# Nanobody design against an Enterobacterales tail assembly chaperone

Target, a tail assembly chaperone from Enterobacterales: MAKKVCFNPNPTFSIPVMIPRAGDDDGELIITFKNKQRAELEALEKALSEKLAAQREENKFTNEPTADYLMEICQGWELPEEFNRDNVITLLENYARAFDSISSAYTREMMAIREKN

Starting nanobody, numbered sequentially along its chain: EVQLLESGGGEVQPGGSLRLSCAASGFIFRLAAMSWYRQAPGKQREWVSTIIIYDYKFYAESVKGRFTISRDNAKNTLYLQMSSLRAEDTAVYYCARELLGGGAAFYGDNVDVWGQGTLVTVKP

Predicted complex (target, then binder):
């Protein structure tokens, strides 16, 4: 299968993300991510940091800022539940390491750093 | 695997300064919320300082104006510059990575990785 570089990359890509689970093996979650240009991603990361800083100043610690970031970088997931903000918040509440796993997988793929085999 | 390794502890006179370092590996360092904690003998481990992405920084009231958290994302290294040290600053200092999700408080409840600690002793 020939692979050809296009000037404009695909607008999305899907990869499996391994989600740590308490008392169980990691679970696989296939996520469709949006292919953001660097400036857009930097703006989204800055917005995340501003929301986290505001929460810390107020001693409030919710998954709203992290869910907002995921809503911006993700287009969907392969779960029976609808991909929406409330369900993303619930996922992050159910799996304490999910945000790290998802954001790391996205960032690694955006840097074109693939799994070492 | 995620690893955190502290260094730079030692003995110092009151009013002195030390710089602690924490070498990190196994994760995307620039995106992490990184913290320093300390534990004096016979006391509970207490939060000292946190840095998050874009270098927003937070400090416990007991160390404000005396301690500065920073990091070098190119070297995957977290720092704590301590100055105007006092006897009550004597403790084992721990580097920690805090989860951003999970809905728990940042101050200790969401630490998923701890370093082994480095001892700081401020002489009487």
């Amino acid at each position: 299968m020939a692979k050809k570089v296009c000037f404009n990359p695909n607008p999305t890509f899907s990869i499996p993300v391994m989600i740590p689970r308490a008392g169980d093996d990691d679970g696989e979650l296939i996520i469709t991510f949006k292919n953001k240009q660097r400036a857009e991603l930097e703006a989204l990361e800055k917005a995340l940091s501003e929301k986290l800083a505001a929460q810390r100043e107020e001693n409030k610690f919710t998954n709203e800022p992290t869910a907002d970031y995921l809503m911006e970088i993700c287009q969907g997931w392969e779960l029976p539940e609808e991909f929406n903000r409330d369900n993303v918040i619930t996922l992050l509440e159910n799996y304490a390491r999910a945000f790290d796993s998802i954001s790391s997988a996205y960032t690694r793929e955006m840097m074109a750093i693939r799994e070492k085999n | 695997e995620v690893q955190l390794l502290e260094s730079g502890g030692g003995e110092v006179q009151p009013g002195g300064s030390l710089r602690l370092s924490c070498a990190a590996s196994g994760f995307i360092f620039r995106l992490a919320a990184m913290s320093w904690y300390r534990q004096a003998p016979g006391k509970q481990r207490e939060w000292v300082s946190t840095i998050i992405i874009y270098d927003y920084k937070f400090y416990a009231e007991s160390v404000k104006g005396r301690f500065t958290i920073s990091r070098d994302n190119a070297k995957n290294t977290l720092y704590l510059q301590m100055s105007s040290l006092r006897a009550e600053d004597t403790a084992v200092y721990y580097c920690a990575r805090e989860l951003l999700g999970g809905g728990a408080a940042f101050y200790g409840d969401n630490v998923d990785v701890w370093g082994q600690g480095t001892l700081v002793t401020v002489k009487p």

All structures and binding outcomes described here were computed predictions, not measurements.

## Round 1

Changing L to Y at position 31 left the nanobody a weaker predicted binder. In CDR1, L31 had rested against target T107. The tyrosine kept that contact and also reached target E45, but binder I52 lost its contact with target L52. The larger ring may have disturbed the fit nearby, and the starting design remained the running best.

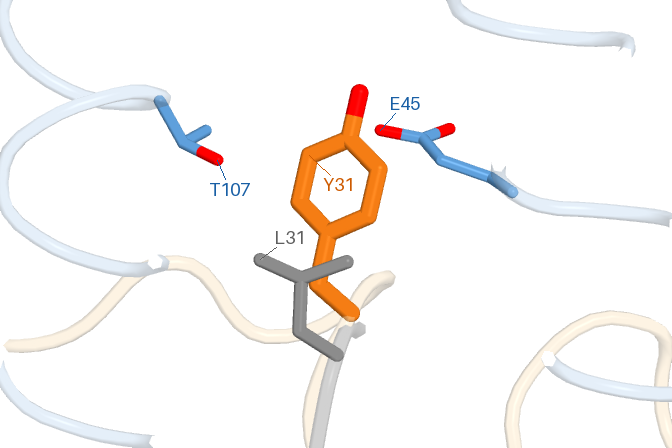
L to Y at position 31, with the old side chain in gray, the new one in orange and target E45 and T107 in blue. The close-ups each come from a single predicted structure, whose polar contacts are dashed; the text counts only contacts that most of the models share.

## Round 2

Our model estimated that F to H at position 58 diminished binding. This CDR2 phenylalanine had lain against target A53 and R56, whereas histidine met only R56, which binder I52 now touched too. The smaller, more polar ring probably covered this stretch of helix less well.

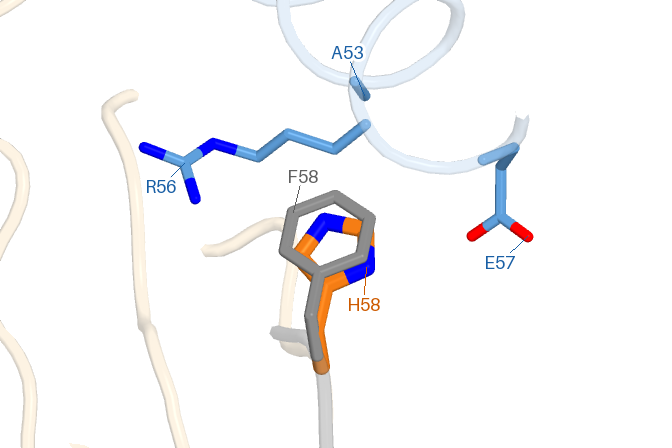
F to H at position 58, with target A53, R56 and E57.

## Round 3

When Y to T at position 54 and G to D at position 102 were made together, predicted affinity fell sharply. In CDR2, Y54 had hydrogen-bonded to the backbone of target E42 and lain along E45, K46 and S49. In CDR3, the G102 backbone had bonded to target N63.

The variant could not be placed reliably on the target. Threonine lacks tyrosine's reach, and aspartate adds charge while restricting the backbone, so either edit or both could have been responsible.

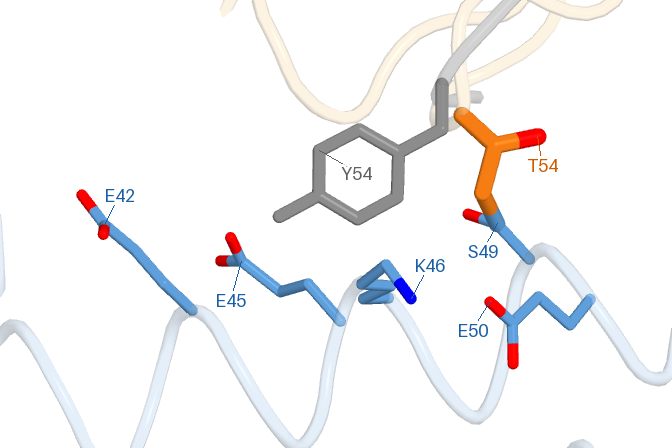
Y to T at position 54, with target E42, E45, K46, S49 and E50.

## Round 4

Against the running best, T to S at position 50 was predicted to be about equivalent. T50 in CDR2 had leaned on target R56, which serine only grazed. The missing methyl group apparently mattered little, and the edit was not carried forward.

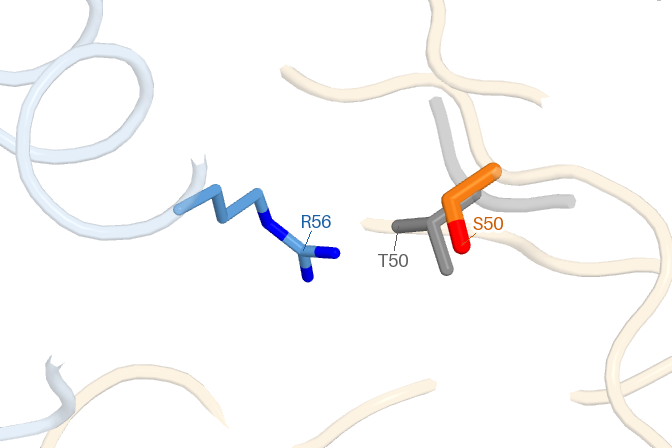
T to S at position 50, with target R56.

## Round 5

The variant with R to I at position 30 seemed, in the model, to bind less strongly than the running best. R30 in CDR1 had formed a salt bridge with target E45. Isoleucine found no lasting partner, and the binder shifted on the target, suggesting that the charge pair helped hold it in position.

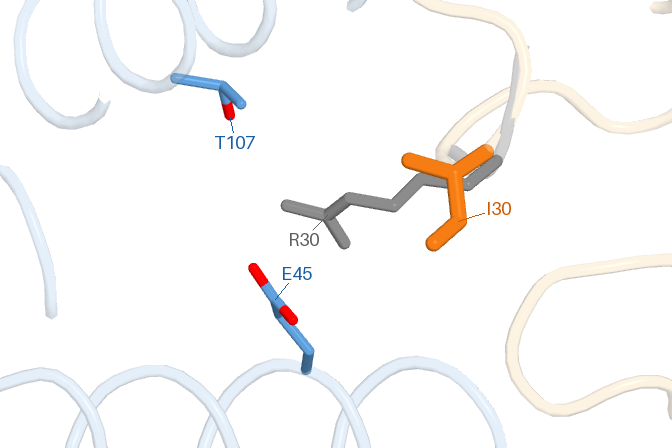
R to I at position 30, with target E45 and T107.

## Round 6

Modeling suggested that, with I to P at position 52, the binder lost much of its affinity. I52 in CDR2 had sat against target L52 and A53, a nonpolar patch well suited to it. No trustworthy arrangement of the complex emerged for the variant. Proline shortens the side chain's reach and removes a backbone hydrogen-bond donor, so it may have both uncovered the patch and distorted CDR2.

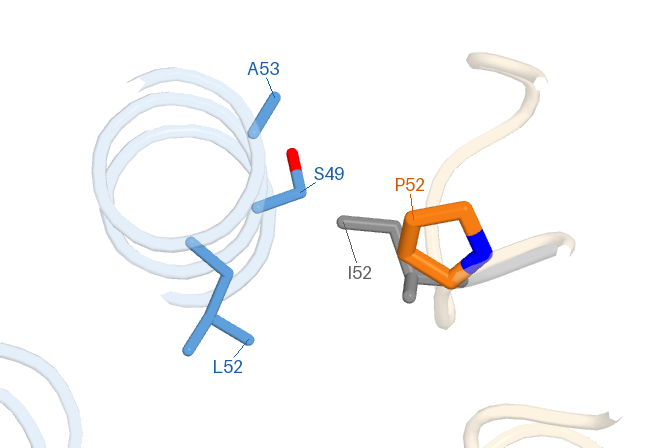
I to P at position 52, with the variant laid onto the earlier design's pose beside target S49, L52 and A53.

## Round 7

Changing L to N at position 99 made for a weaker binder in the prediction. L99 in CDR3 had pressed against target R97, while asparagine instead hydrogen-bonded to the backbone of target A96. The salt bridge from binder E98 to target R56 disappeared, as did the backbone bond from binder G102 to target N63. A small polar side chain seemed a poor substitute for nonpolar bulk here.

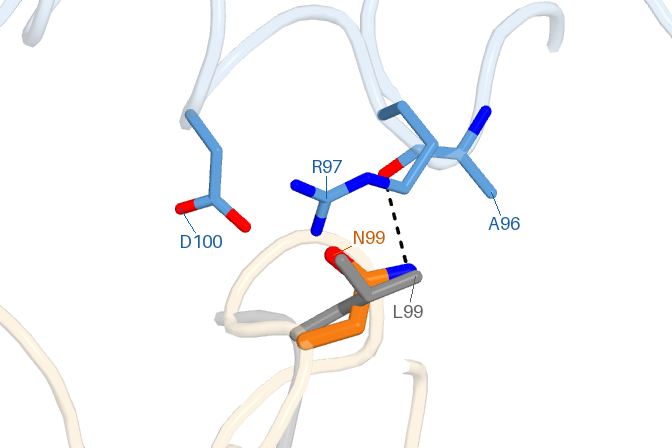
L to N at position 99, with target A96, R97 and D100.

## Round 8

Our model estimated that R to Q at binder position 97 left binding essentially unchanged. Neither side chain at this CDR3 site held a consistent contact with the target, which may explain why removing the charge mattered little. The arginine stayed.

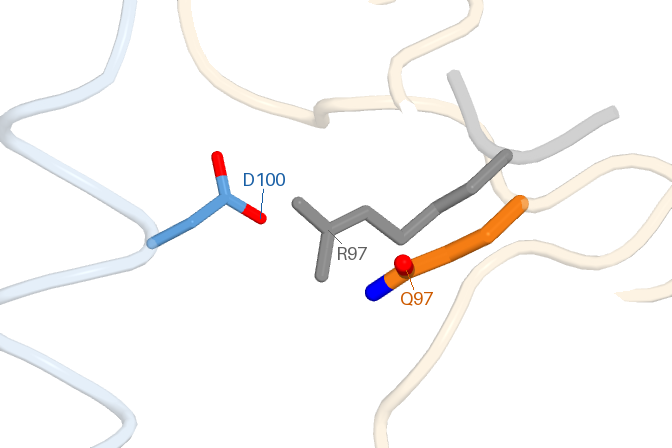
R to Q at binder position 97, with target D100.

## Round 9

When L to F at position 99 was made, predicted affinity was preserved. The ring spread across target A96, R97 and D100, where leucine had met only R97, but binder E98 lost its salt bridge to target R56. Asparagine had lost that bridge too and fared worse, so a bulky hydrophobic side chain may have made the difference. Leucine was retained.

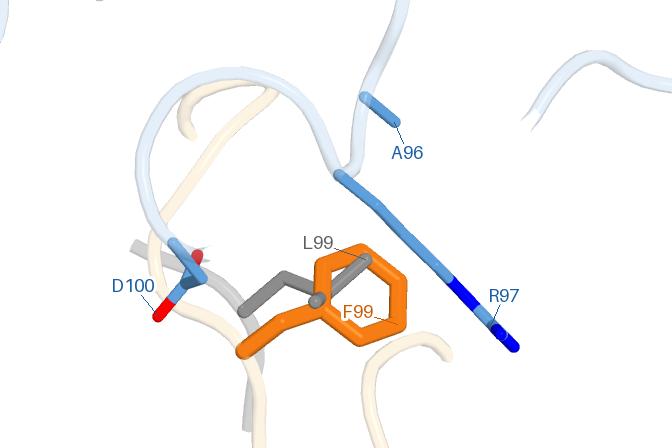
L to F at position 99, with target A96, R97 and D100.

## Round 10

Compared with the running best, F to V at position 106 was predicted to be better. F106 in CDR3 had lain against target R56 and F61, yet valine made no persistent contact. Elsewhere, binder I52 gained a contact with target R56, and binder R97 came near the like-charged target R97.

These contacts did not clearly explain the gain, although removing the ring may have let the interface settle differently. The variant became the running best.

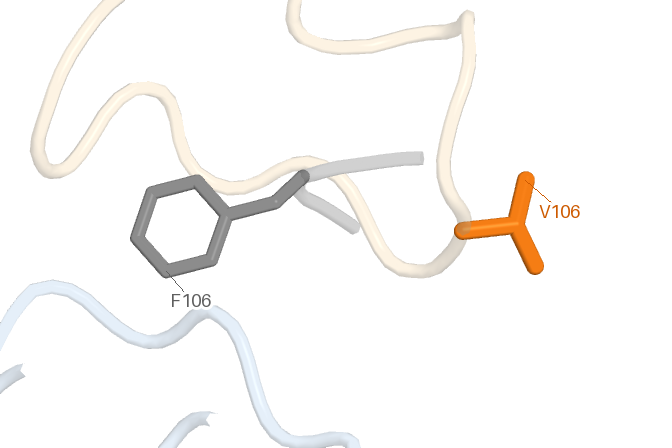
F to V at position 106, with the old binder laid onto the new pose and no target residue near enough to draw.

## Round 11

The variant combining L to Q at position 99 and A to M at position 104 was predicted to bind less strongly than the running best. L99 had been resting on target A96 and R97; glutamine stayed against R97 and hydrogen-bonded to the A96 backbone. Also in CDR3, A104 had brushed target F61, while methionine brushed A96 instead. Binder I53 gained a backbone bond to target S49.

The result echoed the polar substitution in round 7, but the effects of the two edits could not be separated. Neither was kept.

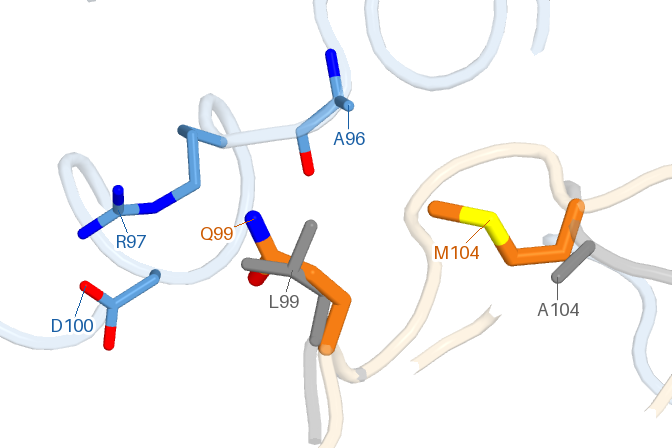
L to Q at position 99 and A to M at position 104, with target A96, R97 and D100.

## Round 12

Modeling suggested that, with I to L at position 53, the binder gained affinity. Both versions of this CDR2 residue sat against target S49, but leucine also hydrogen-bonded to it through the binder's backbone. Moving the side chain's branch away from the main chain may have eased the approach to the helix. The edit joined the running best.

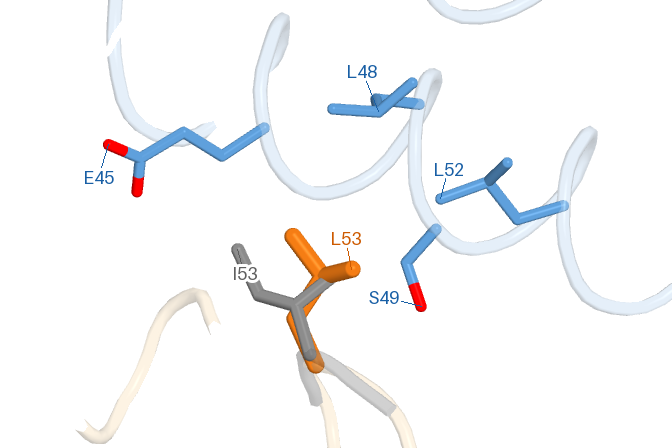
I to L at position 53, with target E45, L48, S49 and L52.

## Round 13

Changing Y to R at position 107 gave a binder predicted to be about equally good. Like the CDR3 tyrosine, arginine lay against target F61. It added a hydrogen bond to target N59 but brought its positive charge close to target R56. These effects may have offset each other, and the running best was unchanged.

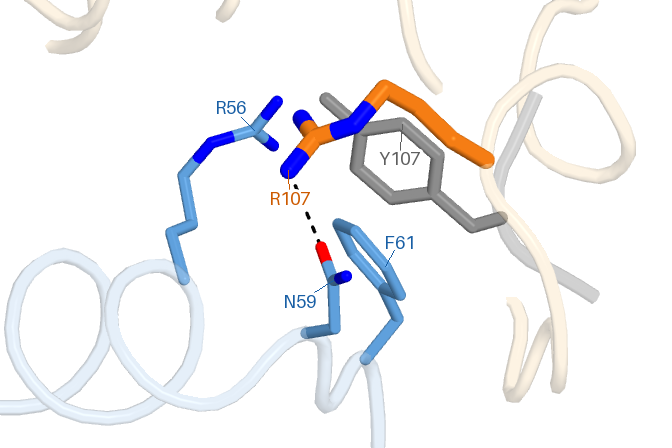
Y to R at position 107, with target R56, N59 and F61.

## Round 14

Our model estimated that Y to R at position 107, together with V to I at position 111, boosted binding. R107 again kept the contact with target F61 and bonded to N59, now without the close approach to target R56. Binder A104 also gained a backbone-to-backbone hydrogen bond with target F61.

Position 111 in CDR3 had no stable target contact before or after. Since R107 alone had made little difference, isoleucine probably helped indirectly by adjusting the loop, though it was never tried by itself. Both edits were carried forward.

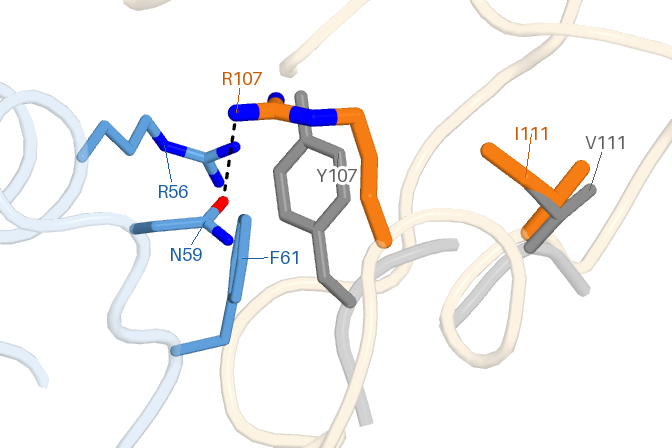
Y to R at position 107 and V to I at position 111, with target R56, N59 and F61.

## Round 15

With G to A at position 101, computed affinity dropped. The backbone of this CDR3 glycine had hydrogen-bonded to target N63, whereas alanine only skimmed N63, T66, A96 and F99. Binder G103 gained a backbone bond with target F61, and the R97 residues of binder and target moved apart, but this evidently did not compensate. The loop may need glycine's small size or flexibility here.

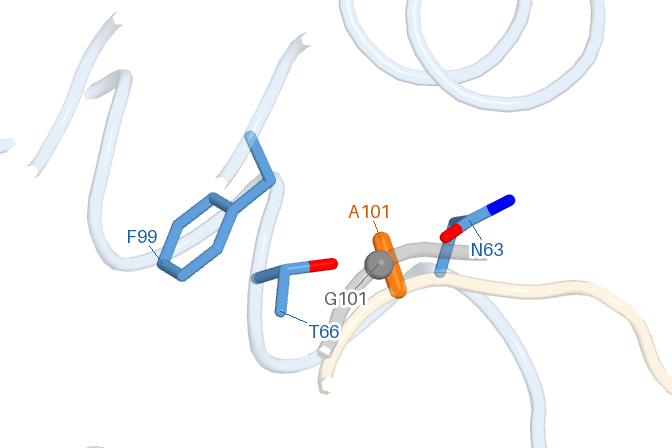
G to A at position 101, with target N63, T66 and F99.

## Round 16

Set against the running best, A to R at position 32 combined with G to A at position 101 was predicted to be worse. A32 in CDR1 had no regular partner, while arginine lay against target D100 and formed a salt bridge with it. Binder R97 lost the bridge it had by then formed with that same aspartate.

A101 again gave up the bond to target N63, making only glancing contact with T62, N63 and T66. Binder L53 replaced L31 against target E45, and binder A104 lost its bond with target F61. The arginine did not rescue the alanine edit.

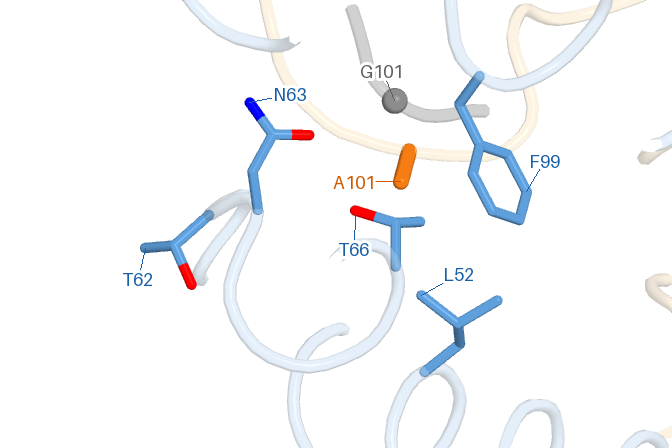
G to A at position 101, with target L52, T62, N63, T66 and F99.

## Round 17

The variant with G to A at position 101 and A to G at position 104 appeared, in the model, to bind less strongly than the running best. A101 once more traded its bond to target N63 for faint contacts. G104 preserved the backbone bond with target F61, while binder G102 and G103 gained backbone bonds to target N63 and F61, respectively. The added bonds made the loss hard to explain from contacts alone, but it fitted a preference for glycine at position 101.

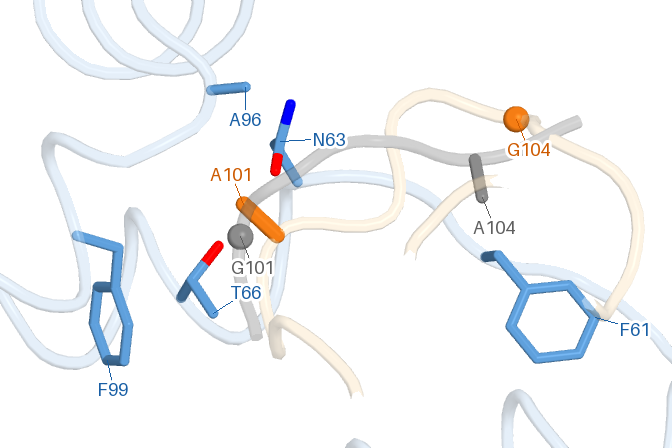
G to A at position 101 and A to G at position 104, with target F61, N63, T66, A96 and F99.

## Round 18

Modeling suggested that, with A to R at position 32 alone, the binder lost affinity. Unlike alanine, arginine reached target D100 and formed a salt bridge, but binder R97 again lost its own bridge there. Binder L31 also parted from target E45, and binder G101 lost its bond to target N63. The new charge pair seemed merely to displace an existing one while unsettling other contacts, and the edit was not kept.

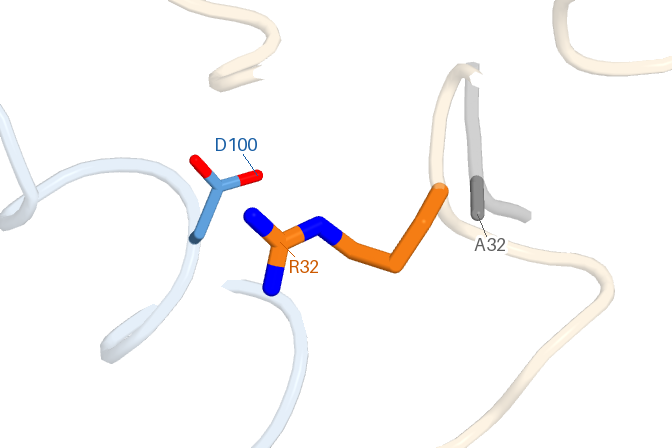
A to R at position 32, with target D100.

## Best design

The best design came from round 14 and was predicted to bind far better than the start. It carried I to L at position 53, F to V at position 106, Y to R at position 107 and V to I at position 111.

Final sequence: EVQLLESGGGEVQPGGSLRLSCAASGFIFRLAAMSWYRQAPGKQREWVSTIILYDYKFYAESVKGRFTISRDNAKNTLYLQMSSLRAEDTAVYYCARELLGGGAAVRGDNIDVWGQGTLVTVKP

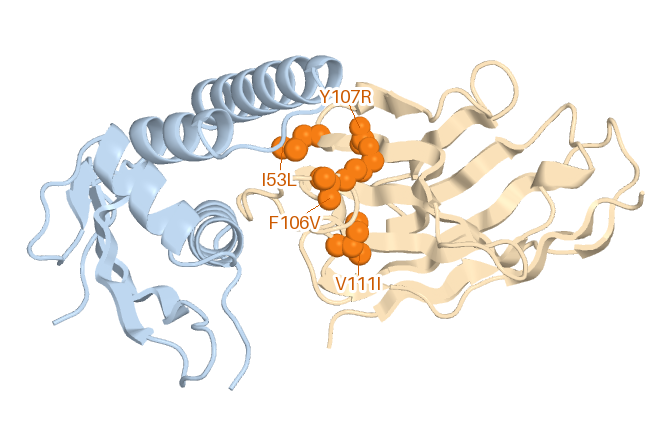
The whole final complex, with the target in pale blue, the binder in pale orange and side chains that differ from the start as orange spheres.

## What the target wanted from a binder

The predictions favored hydrophobic and aromatic CDR2 side chains along the target helix from E42 to E57. Binder I52, Y54, Y56 and F58 covered this surface, and L53 added a backbone bond to target S49. In CDR1, they favored a positive residue at position 30 opposite target E45, with aliphatic I28 and L31 against target T107.

In CDR3, the preferred design placed nonpolar bulk at positions 99 and 100, and paired binder R97, E98 and D112 with target D100, R56 and R97, respectively. It held the target loop containing N59, F61 and N63 through the R107 side chain and the backbones of A104 and G101. Valine was favored over phenylalanine at position 106, and R107 was an improvement only alongside I111.

The predictions argued against proline at position 52, tyrosine at 31, histidine at 58, isoleucine at 30, arginine at 32, asparagine at 99, alanine at 101, and threonine at 54 combined with aspartate at 102. A new hydrogen bond or salt bridge tended not to help when it came at the cost of established contacts.